Biochemist: The target is the nucleoid-associated protein YbaB from Mycobacteriaceae: MSECRGDPRQWIREYQDRLEVLGQRAQYVQQTVGLVRGHAKDDVGVAVTVGSGGRIEALDLDESTLSMDARDLSAIITRTIAAAQVNAASQIHSTLHDLTGDGPAMDYVKGYLDGGHLGEGDHLGPDS

The starting antibody Fv, numbered sequentially along each chain, is: VH: QVQLVQSGAEVKKPGASVKVSCKASGWSFTAYGIHWVRQAPGQGLEWMGRILIFNGDTKYAPRLQDRVTMTRDTSTSTVYMELSSLRSEDTAVYYCARHETDGIDYWGQGTTVTVSS VL: DVVMTQSPLSLPVTLGQPASISCKSSQSVTDKHGISLLNWFQQRPGQSPRRLIYWGSQRASGVPDRFSGSGSGTDFTLKISRVEAEDVGVYYCMQYDEWPHTFGQGTRLEIK

Here is the predicted structure of the unmutated complex.
């Protein structure tokens, strides 16, 4: 098949149509990501739900946890929140990959999920 | 930083008991739990049970529940697993492992228990 | 008990090539929130097991990105995108949805 030079206005229209589709996909991604909720539960009786931005939306404690030293309960709550946030990020990663493929946004999310091995993410992982 | 250091190898006769220790350091001991998993020579992994540290609550594998006891000593940050009425098929490496929110995250070095007449 | 079935049980792989290990459970191990209560472990020769993957797909801290997990419900897969010499060992899946927790039989990965 030979390549024919088409109408330049047709190439511009095709480019504009592609931009419109990308815009609709961006809107869909934003809406879908906004519905993501992260969940985690610890066997000692702590459960956490976070929103897509990591905001804590629910913290549930079993009655047995109320007998714990406050320091230990704080540690469990903190790590369960972190787990819920990782769970939310994992779901966001899947959503972004399905809709956009690899790119800068995906690279940021993958770095976060690698257990805080991001330069900026060191403070999110366990440290001494 | 997280460390689980287990007691040394044991040789026992059938009918005896063994008590393996697992000492924790580098983390808040009472905020977690400890699993015990064993591995017979050349075989796969078998879950034995789990103890929660803050209240001592235990769950044991049903086929071992009549013979296994797990305890903890919060003053020494140590967990113990005792297996009684030993048989030759109890010959295995016994691992302790930290209970994390997301399953098992860190394993001790293992303790070899040999049961022979 | 939830039976965990791995395949293959023996996996010879050429260095630099991909590897894939299947783990199938006798019942769903995915909870009401869609979280799969499934770990993958690596046991190198003469060593204790080491966690690679939790929740069926989440890579643990310090695990190289050539390891990935996928699946939900009853079917799970561990993939190594490019096998290296240090990857030799036995790989286990474990479910912790139900008591007792149970492991797959193990998959021995070897360099051919």
């Amino acid at each position: 098949m030979s390549e024919c030079r088409g109408d330049p206005r047709q190439w511009i229209r095709e480019y504009q149509d592609r931009l419109e589709v990308l815009g609709q996909r961006a809107q869909y991604v934003q809406q879908t990501v906004g519905l993501v909720r992260g969940h985690a539960k610890d066997d000692v009786g702590v459960a956490v739900t976070v929103g897509s931005g990591g905001r804590i939306e629910a913290l549930d404690l079993d009655e047995s946890t109320l007998s714990m030293d406050a320091r230990d309960l704080s540690a469990i709550i903190t790590r369960t929140i972190a787990a819920a946030q990782v769970n939310a990020a994992s779901q966001i990663h899947s959503t972004l990959h399905d809709l956009t493929g690899d790119g800068p946004a995906m690279d940021y999310v993958k770095g976060y999920l690698d257990g805080g091995h991001l330069g900026e993410g060191d403070h999110l992982g366990p440290d001494s | 930083q997280v460390q689980l250091v287990q007691s040394g190898a044991e040789v026992k006769k059938p009918g005896a008991s063994v008590k393996v220790s697992c000492k924790a350091s580098g983390w808040s001991f009472t905020a977690y739990g400890i699993h015990w998993v064993r591995q017979a020579p050349g075989q796969g992994l078998e879950w034995m049970g789990r103890i929660l540290i803050f209240n001592g609550d235990t769950k044991y594998a049903p086929r071992l529940q009549d013979r296994v006891t797990m305890t903890r000593d919060t003053s020494t940050s140590t967990v113990y697993m005792e297996l009684s009425s030993l048989r030759s098929e109890d010959t295995a490496v016994y691992y302790c492992a930290r209970h994390e929110t997301d399953g098992i995250d860190y394993w001790g070095q293992g303790t070899t228990v040999t049961v022979s007449s | 008990d939830v039976v965990m079935t791995q395949s293959p049980l023996s996996l010879p792989v050429t260095l630099g090539q991909p590897a894939s290990i299947s783990c199938k459970s006798s019942q769903s191990v995915t909870d009401k929130h869609g979280i799969s209560l499934l770990n993958w472990f690596q046991q190198r020769p003469g060593q204790s097991p080491r966690r690679l993957i939790y929740w069926g797909s989440q890579r643990a801290s310090g695990v190289p990105d050539r390891f990935s997990g996928s699946g939900s419900g009853t079917d799970f897969t561990l993939k190594i995108s490019r096998v290296e010499a240090e990857d030799v060992g036995v790989y286990y899946c474990m479910q912790y949805d139900e008591w007792p927790h149970t492991f797959g039989q193990g998959t021995r990965l070897e360099i051919k």

Structural biologist: Every structure and outcome here is a computed prediction, not a bench measurement.

Biochemist: How would you tag the heavy S28T mutant: better, worse or tied?

Structural biologist: A predicted tie, so the starting design remains our reference. Heavy Ser28 in CDR-H1 hydrogen-bonds to target Asp72, whereas threonine only grazes it. That bond seems dispensable.

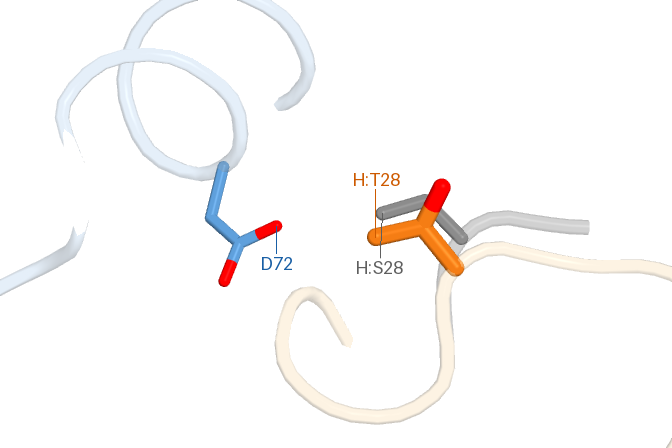
Heavy S28T beside target Asp72, with the old side chain gray, the new one orange and the target blue. Dashes in these pictures mark polar contacts in a single prediction; some don't hold up in repeat predictions, and the text doesn't count them.

Biochemist: My colleague thinks heavy T30G binds more poorly than the reference. Is that true?

Structural biologist: No, it is predicted to bind more strongly and becomes the reference. Heavy Thr30 hydrogen-bonds to target Asp72, while glycine just brushes Asp72 and Met68. The contacts don't explain the gain; perhaps glycine's flexibility lets CDR-H1 settle more comfortably.

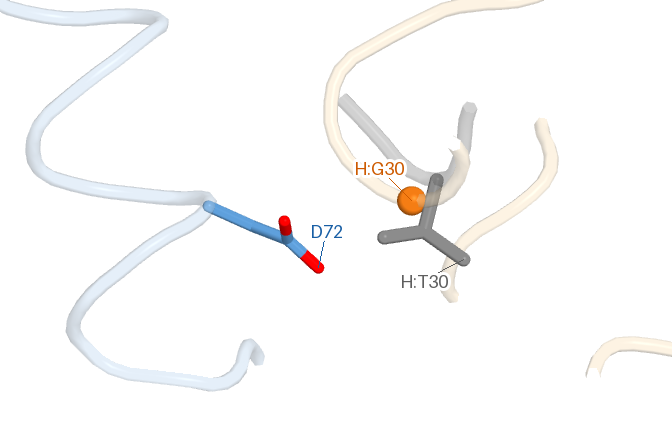
Heavy T30G beside target Asp72.

Biochemist: Is heavy A31S with heavy R50L deleterious to binding?

Structural biologist: Yes, in the prediction, so the reference stands. Heavy Ser31 keeps alanine's backbone hydrogen bond to target Arg79 and adds another bond to it. In CDR-H2, however, heavy Arg50 forms a salt bridge with target Asp43, and leucine makes no lasting contact. Heavy His99 gains a hydrogen bond to that aspartate, while heavy Thr101 loses one to target Arg79. I suspect the missing bridge, but neither mutation appears alone.

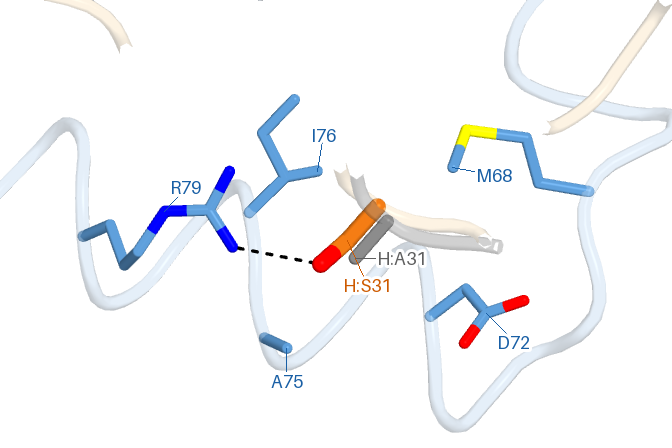
Heavy A31S among target Asp72, Ile76 and Arg79.

Biochemist: Would I regret ordering heavy F54H?

Structural biologist: Not really; predicted binding is about unchanged, and we keep the reference. Heavy Phe54 in CDR-H2 rests against target Val44, Ser64 and Met68. Histidine retains the valine and methionine contacts, suggesting that another flat ring can serve.

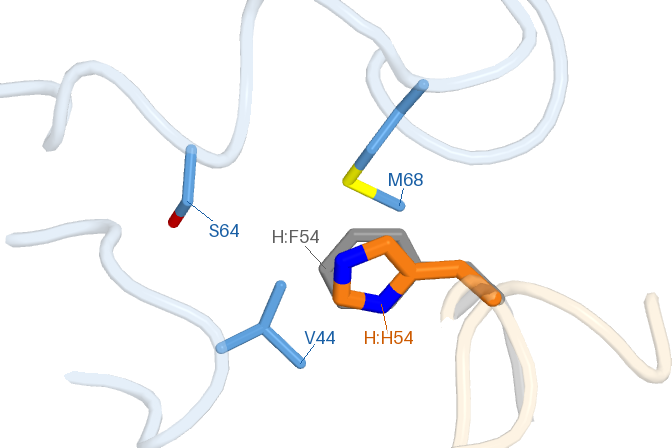
Heavy F54H near target Val44, Ser64 and Met68, with the old binder laid onto the new pose.

Biochemist: I wonder whether light H101Y makes a weaker binder.

Structural biologist: Not weaker, just equivalent in the model, so it isn't kept. Neither residue at this CDR-L3 position engages the target consistently. Elsewhere, heavy Thr101 gains contact with target Ala83, and heavy His99 loses contact with target Asp43.

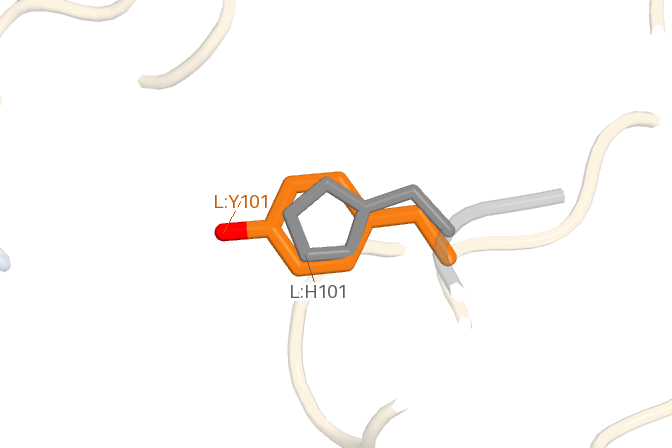
Light H101Y, with no target residue close enough to draw.

Biochemist: Does heavy A31W push affinity up or down?

Structural biologist: Down, by prediction, so alanine stays. Heavy Ala31 sits against target Asp72. Tryptophan adds a hydrogen bond there and reaches target Ala75 and Ile76, but the antibody shifts. Despite new contacts elsewhere, hydrogen bonds vanish between heavy Ser28 and target Asp72, and between heavy Thr101 and target Asp42 and Arg79. The large ring seems to win local contacts by displacing the wider interface.

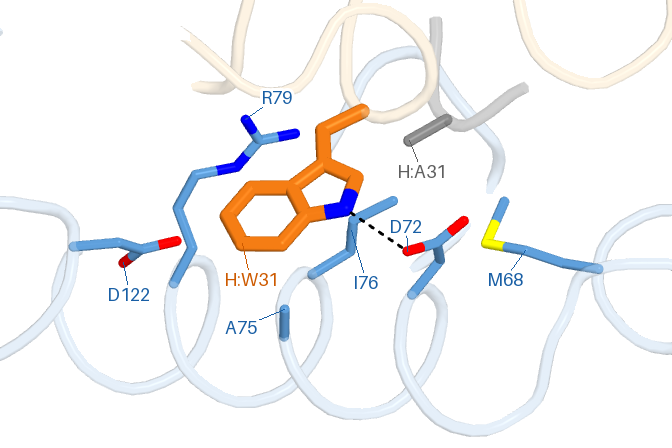
Heavy A31W among target Asp72, Ala75, Ile76 and Arg79.

Biochemist: Better, worse or tied for heavy E100S with light L37Y?

Structural biologist: Better, as modelled, and both join the reference. Heavy position 100 in CDR-H3 only skims target Asp42 and Arg79 with either residue. In CDR-L1, light Tyr37 reaches target Lys41, where leucine has no stable contact, and light Trp99 now meets target Asp43. The added packing may help, as may removing a negative charge near the aspartates; their contributions can't be separated.

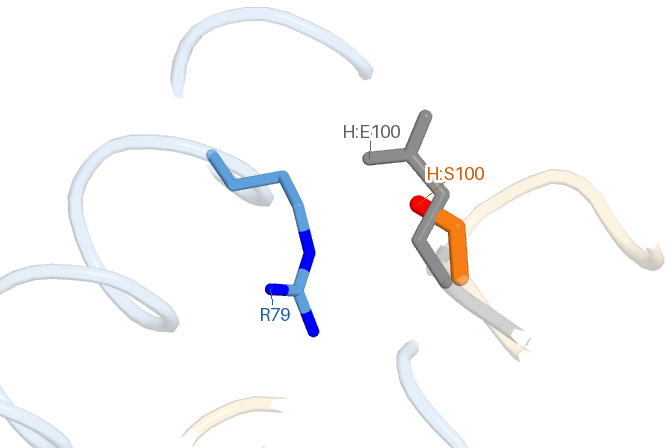
Heavy E100S beside target Arg79.

Biochemist: My colleague expects poorer binding from heavy F54E. Do you agree?

Structural biologist: Yes, predicted binding is far poorer, so phenylalanine stays. The mutant can't be placed reliably on the target, leaving no new contacts to interpret. The largely hydrophobic patch at target Val44 and Met68 probably accepts a ring, even histidine's, much more readily than a carboxylate.

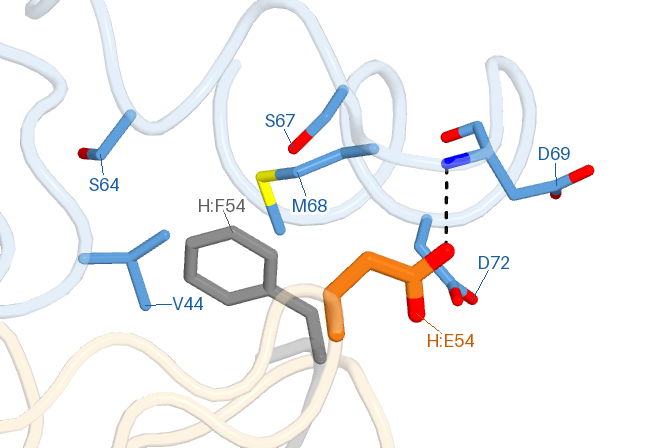
Heavy F54E near target Val44, Ser64 and Met68.

Biochemist: Is heavy D102T deleterious?

Structural biologist: No, it is predicted to be advantageous and enters the reference. Heavy Asp102 in CDR-H3 has no persistent partner on the target, whereas threonine nestles against target Leu118. A neutral side chain bearing a methyl group plausibly suits leucine better than a charged one does.

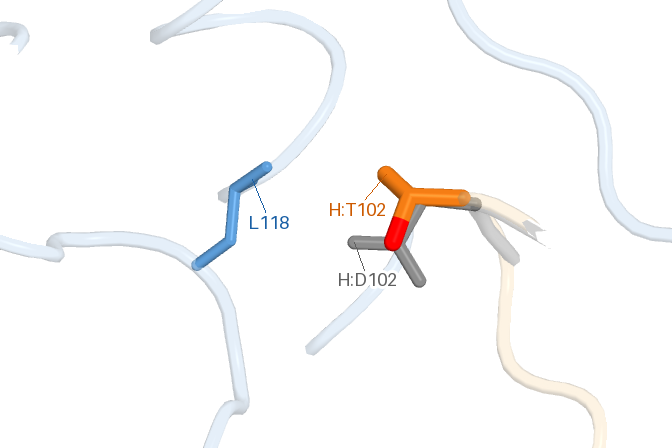
Heavy D102T beside target Leu118, with the old binder laid onto the new pose.

Biochemist: Is heavy T101R an order I'd regret?

Structural biologist: Probably; computed binding is far worse, and the reference holds. Heavy Thr101 hydrogen-bonds to target Asp42 through both backbone and side chain, bonds to target Arg79 and touches target Ala83. Arginine yields no dependable binding arrangement. It is likely too long for this niche, and the target's arginine may repel it.

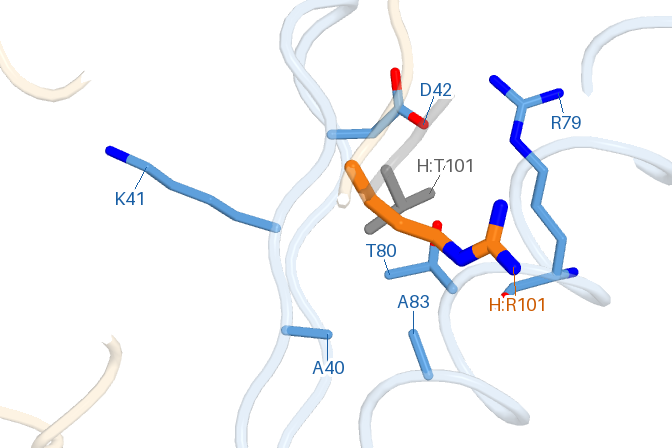
Heavy T101R among target Asp42, Arg79 and Ala83.

Biochemist: Might heavy A31Y with heavy Y32H weaken the binder?

Structural biologist: Yes, it is predicted to be much weaker, so neither is kept. Heavy Tyr31 contacts target Ala75 in place of Ile76. Heavy His32 gains a hydrogen bond to target Arg79 but loses tyrosine's bond to target Asp122. Heavy Ser28 and Thr101 also lose their bonds to target Asp72 and Asp42, respectively. That resembles heavy A31W and suggests crowding, although either mutation could contribute.

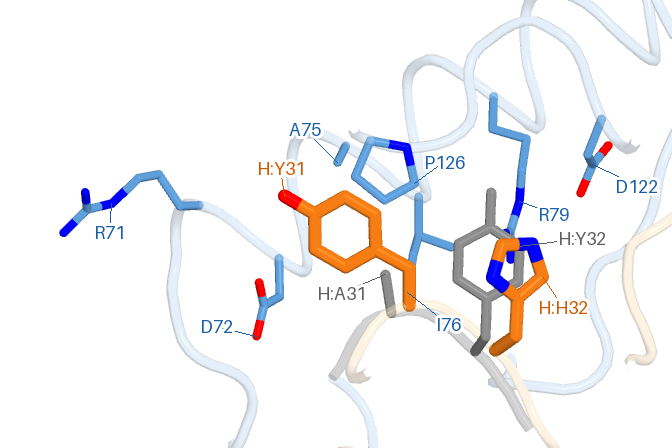
Heavy A31Y and Y32H near target Asp72, Ala75, Arg79 and Asp122.

Biochemist: Which way does affinity move with heavy A31L plus light H33T?

Structural biologist: Sharply down in the prediction, leaving the reference unchanged. Heavy Leu31 adds contact with target Ala75, but the antibody moves and those same bonds from heavy Ser28 and Thr101 break. In CDR-L1, light Thr33 still touches target His39 but lacks histidine's hydrogen bond to it. Both changes may cost something.

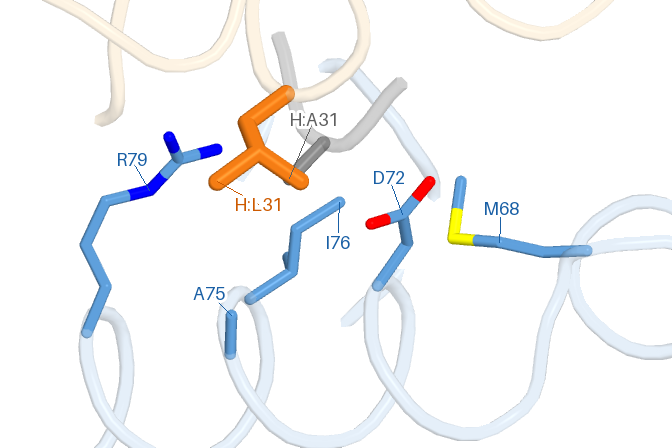
Heavy A31L among target Asp72, Ala75, Ile76 and Arg79.

Biochemist: What's your tag for heavy A31W with light Y54R?

Structural biologist: Far worse, as computed, so neither carries forward. Light Tyr54, a framework residue, lies against target Leu118; arginine trades that for a salt bridge with target Glu120. The antibody shifts again, heavy Thr101 loses its backbone bond to target Asp42, and heavy Asp105 approaches the like-charged target Asp122. Tryptophan is already unfavorable alone, though in an earlier reference, so arginine's share is uncertain.

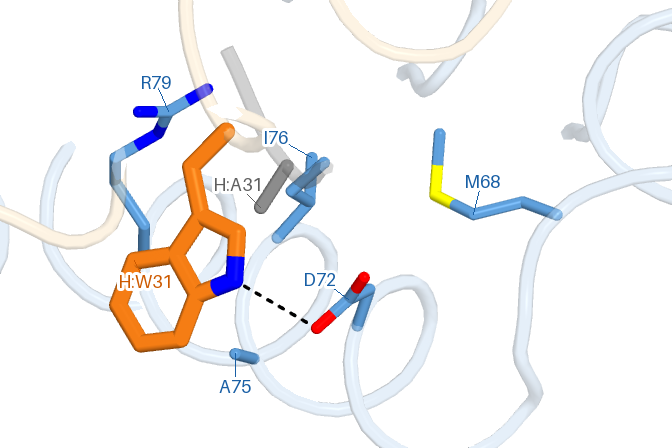
Heavy A31W near target Met68, Asp72, Ile76 and Arg79.

Biochemist: My colleague suspects heavy S28T with light I35L binds less well. What's your view?

Structural biologist: Predicted binding is comparable, so the reference stays. Heavy Thr28 exchanges serine's hydrogen bond for packing against target Asp72 and Ala75. Light Leu35 in CDR-L1 meets target His39 and Asn87 just as isoleucine does, as befits a conservative swap.

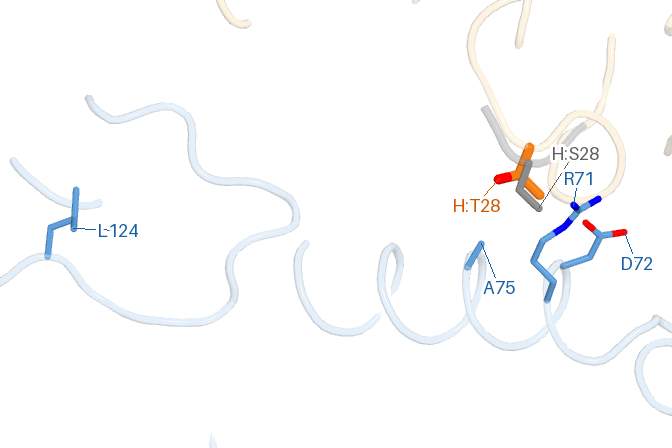
Heavy S28T near target Asp72 and Ala75.

Biochemist: Does light S61M harm binding?

Structural biologist: No, it is neutral in the model and isn't adopted. Serine and methionine both touch target Glu120 from CDR-L2, so the extra length apparently adds little.

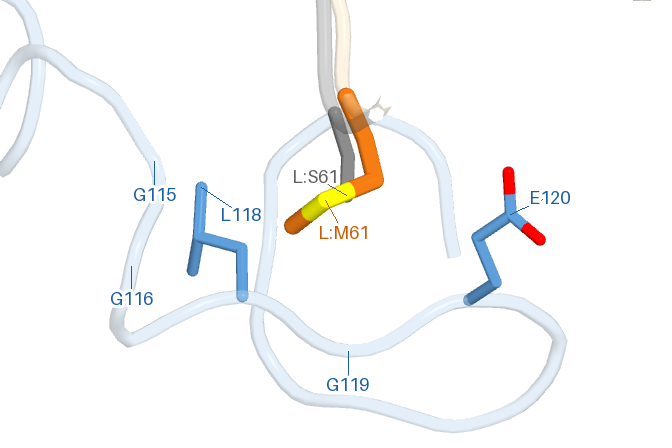
Light S61M near target Leu118 and Glu120.

Biochemist: Which design comes out best overall?

Structural biologist: The one carrying heavy T30G, E100S and D102T with light L37Y, which is predicted to bind far better than the start: VH: QVQLVQSGAEVKKPGASVKVSCKASGWSFGAYGIHWVRQAPGQGLEWMGRILIFNGDTKYAPRLQDRVTMTRDTSTSTVYMELSSLRSEDTAVYYCARHSTTGIDYWGQGTTVTVSS VL: DVVMTQSPLSLPVTLGQPASISCKSSQSVTDKHGISYLNWFQQRPGQSPRRLIYWGSQRASGVPDRFSGSGSGTDFTLKISRVEAEDVGVYYCMQYDEWPHTFGQGTRLEIK

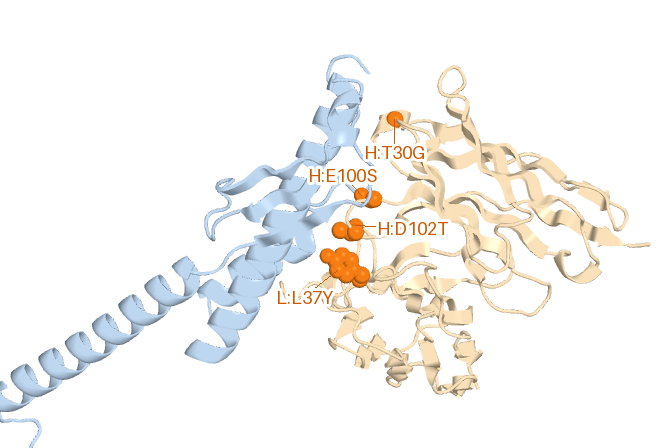
The final complex, with the target pale blue, the binder pale orange and side chains that differ from the start as orange spheres.

Biochemist: So what does this target want from a binder?

Structural biologist: On the heavy chain, the predictions favor a compact Thr101 bonding to target Asp42 and Arg79, a positive Arg50 opposite target Asp43, and a ring at position 54 over target Val44 and Met68. They also favor small heavy Gly30 and Ala31, and neutral heavy Thr102 against target Leu118.

On the light chain, the favored design uses aromatic packing: Tyr37 on target Lys41, Tyr54 on target Leu118, and Trp55 on target Ala83, Val86 and Asn87. Light Arg51 and Arg59 pair with target Glu120 and Asp114, though none of these light positions is varied alone.

The predictions argue against bulk at heavy 31, glutamate at heavy 54 and arginine at heavy 101. Extra local contacts seem a poor trade when they disturb the hydrogen bonds around heavy Thr101.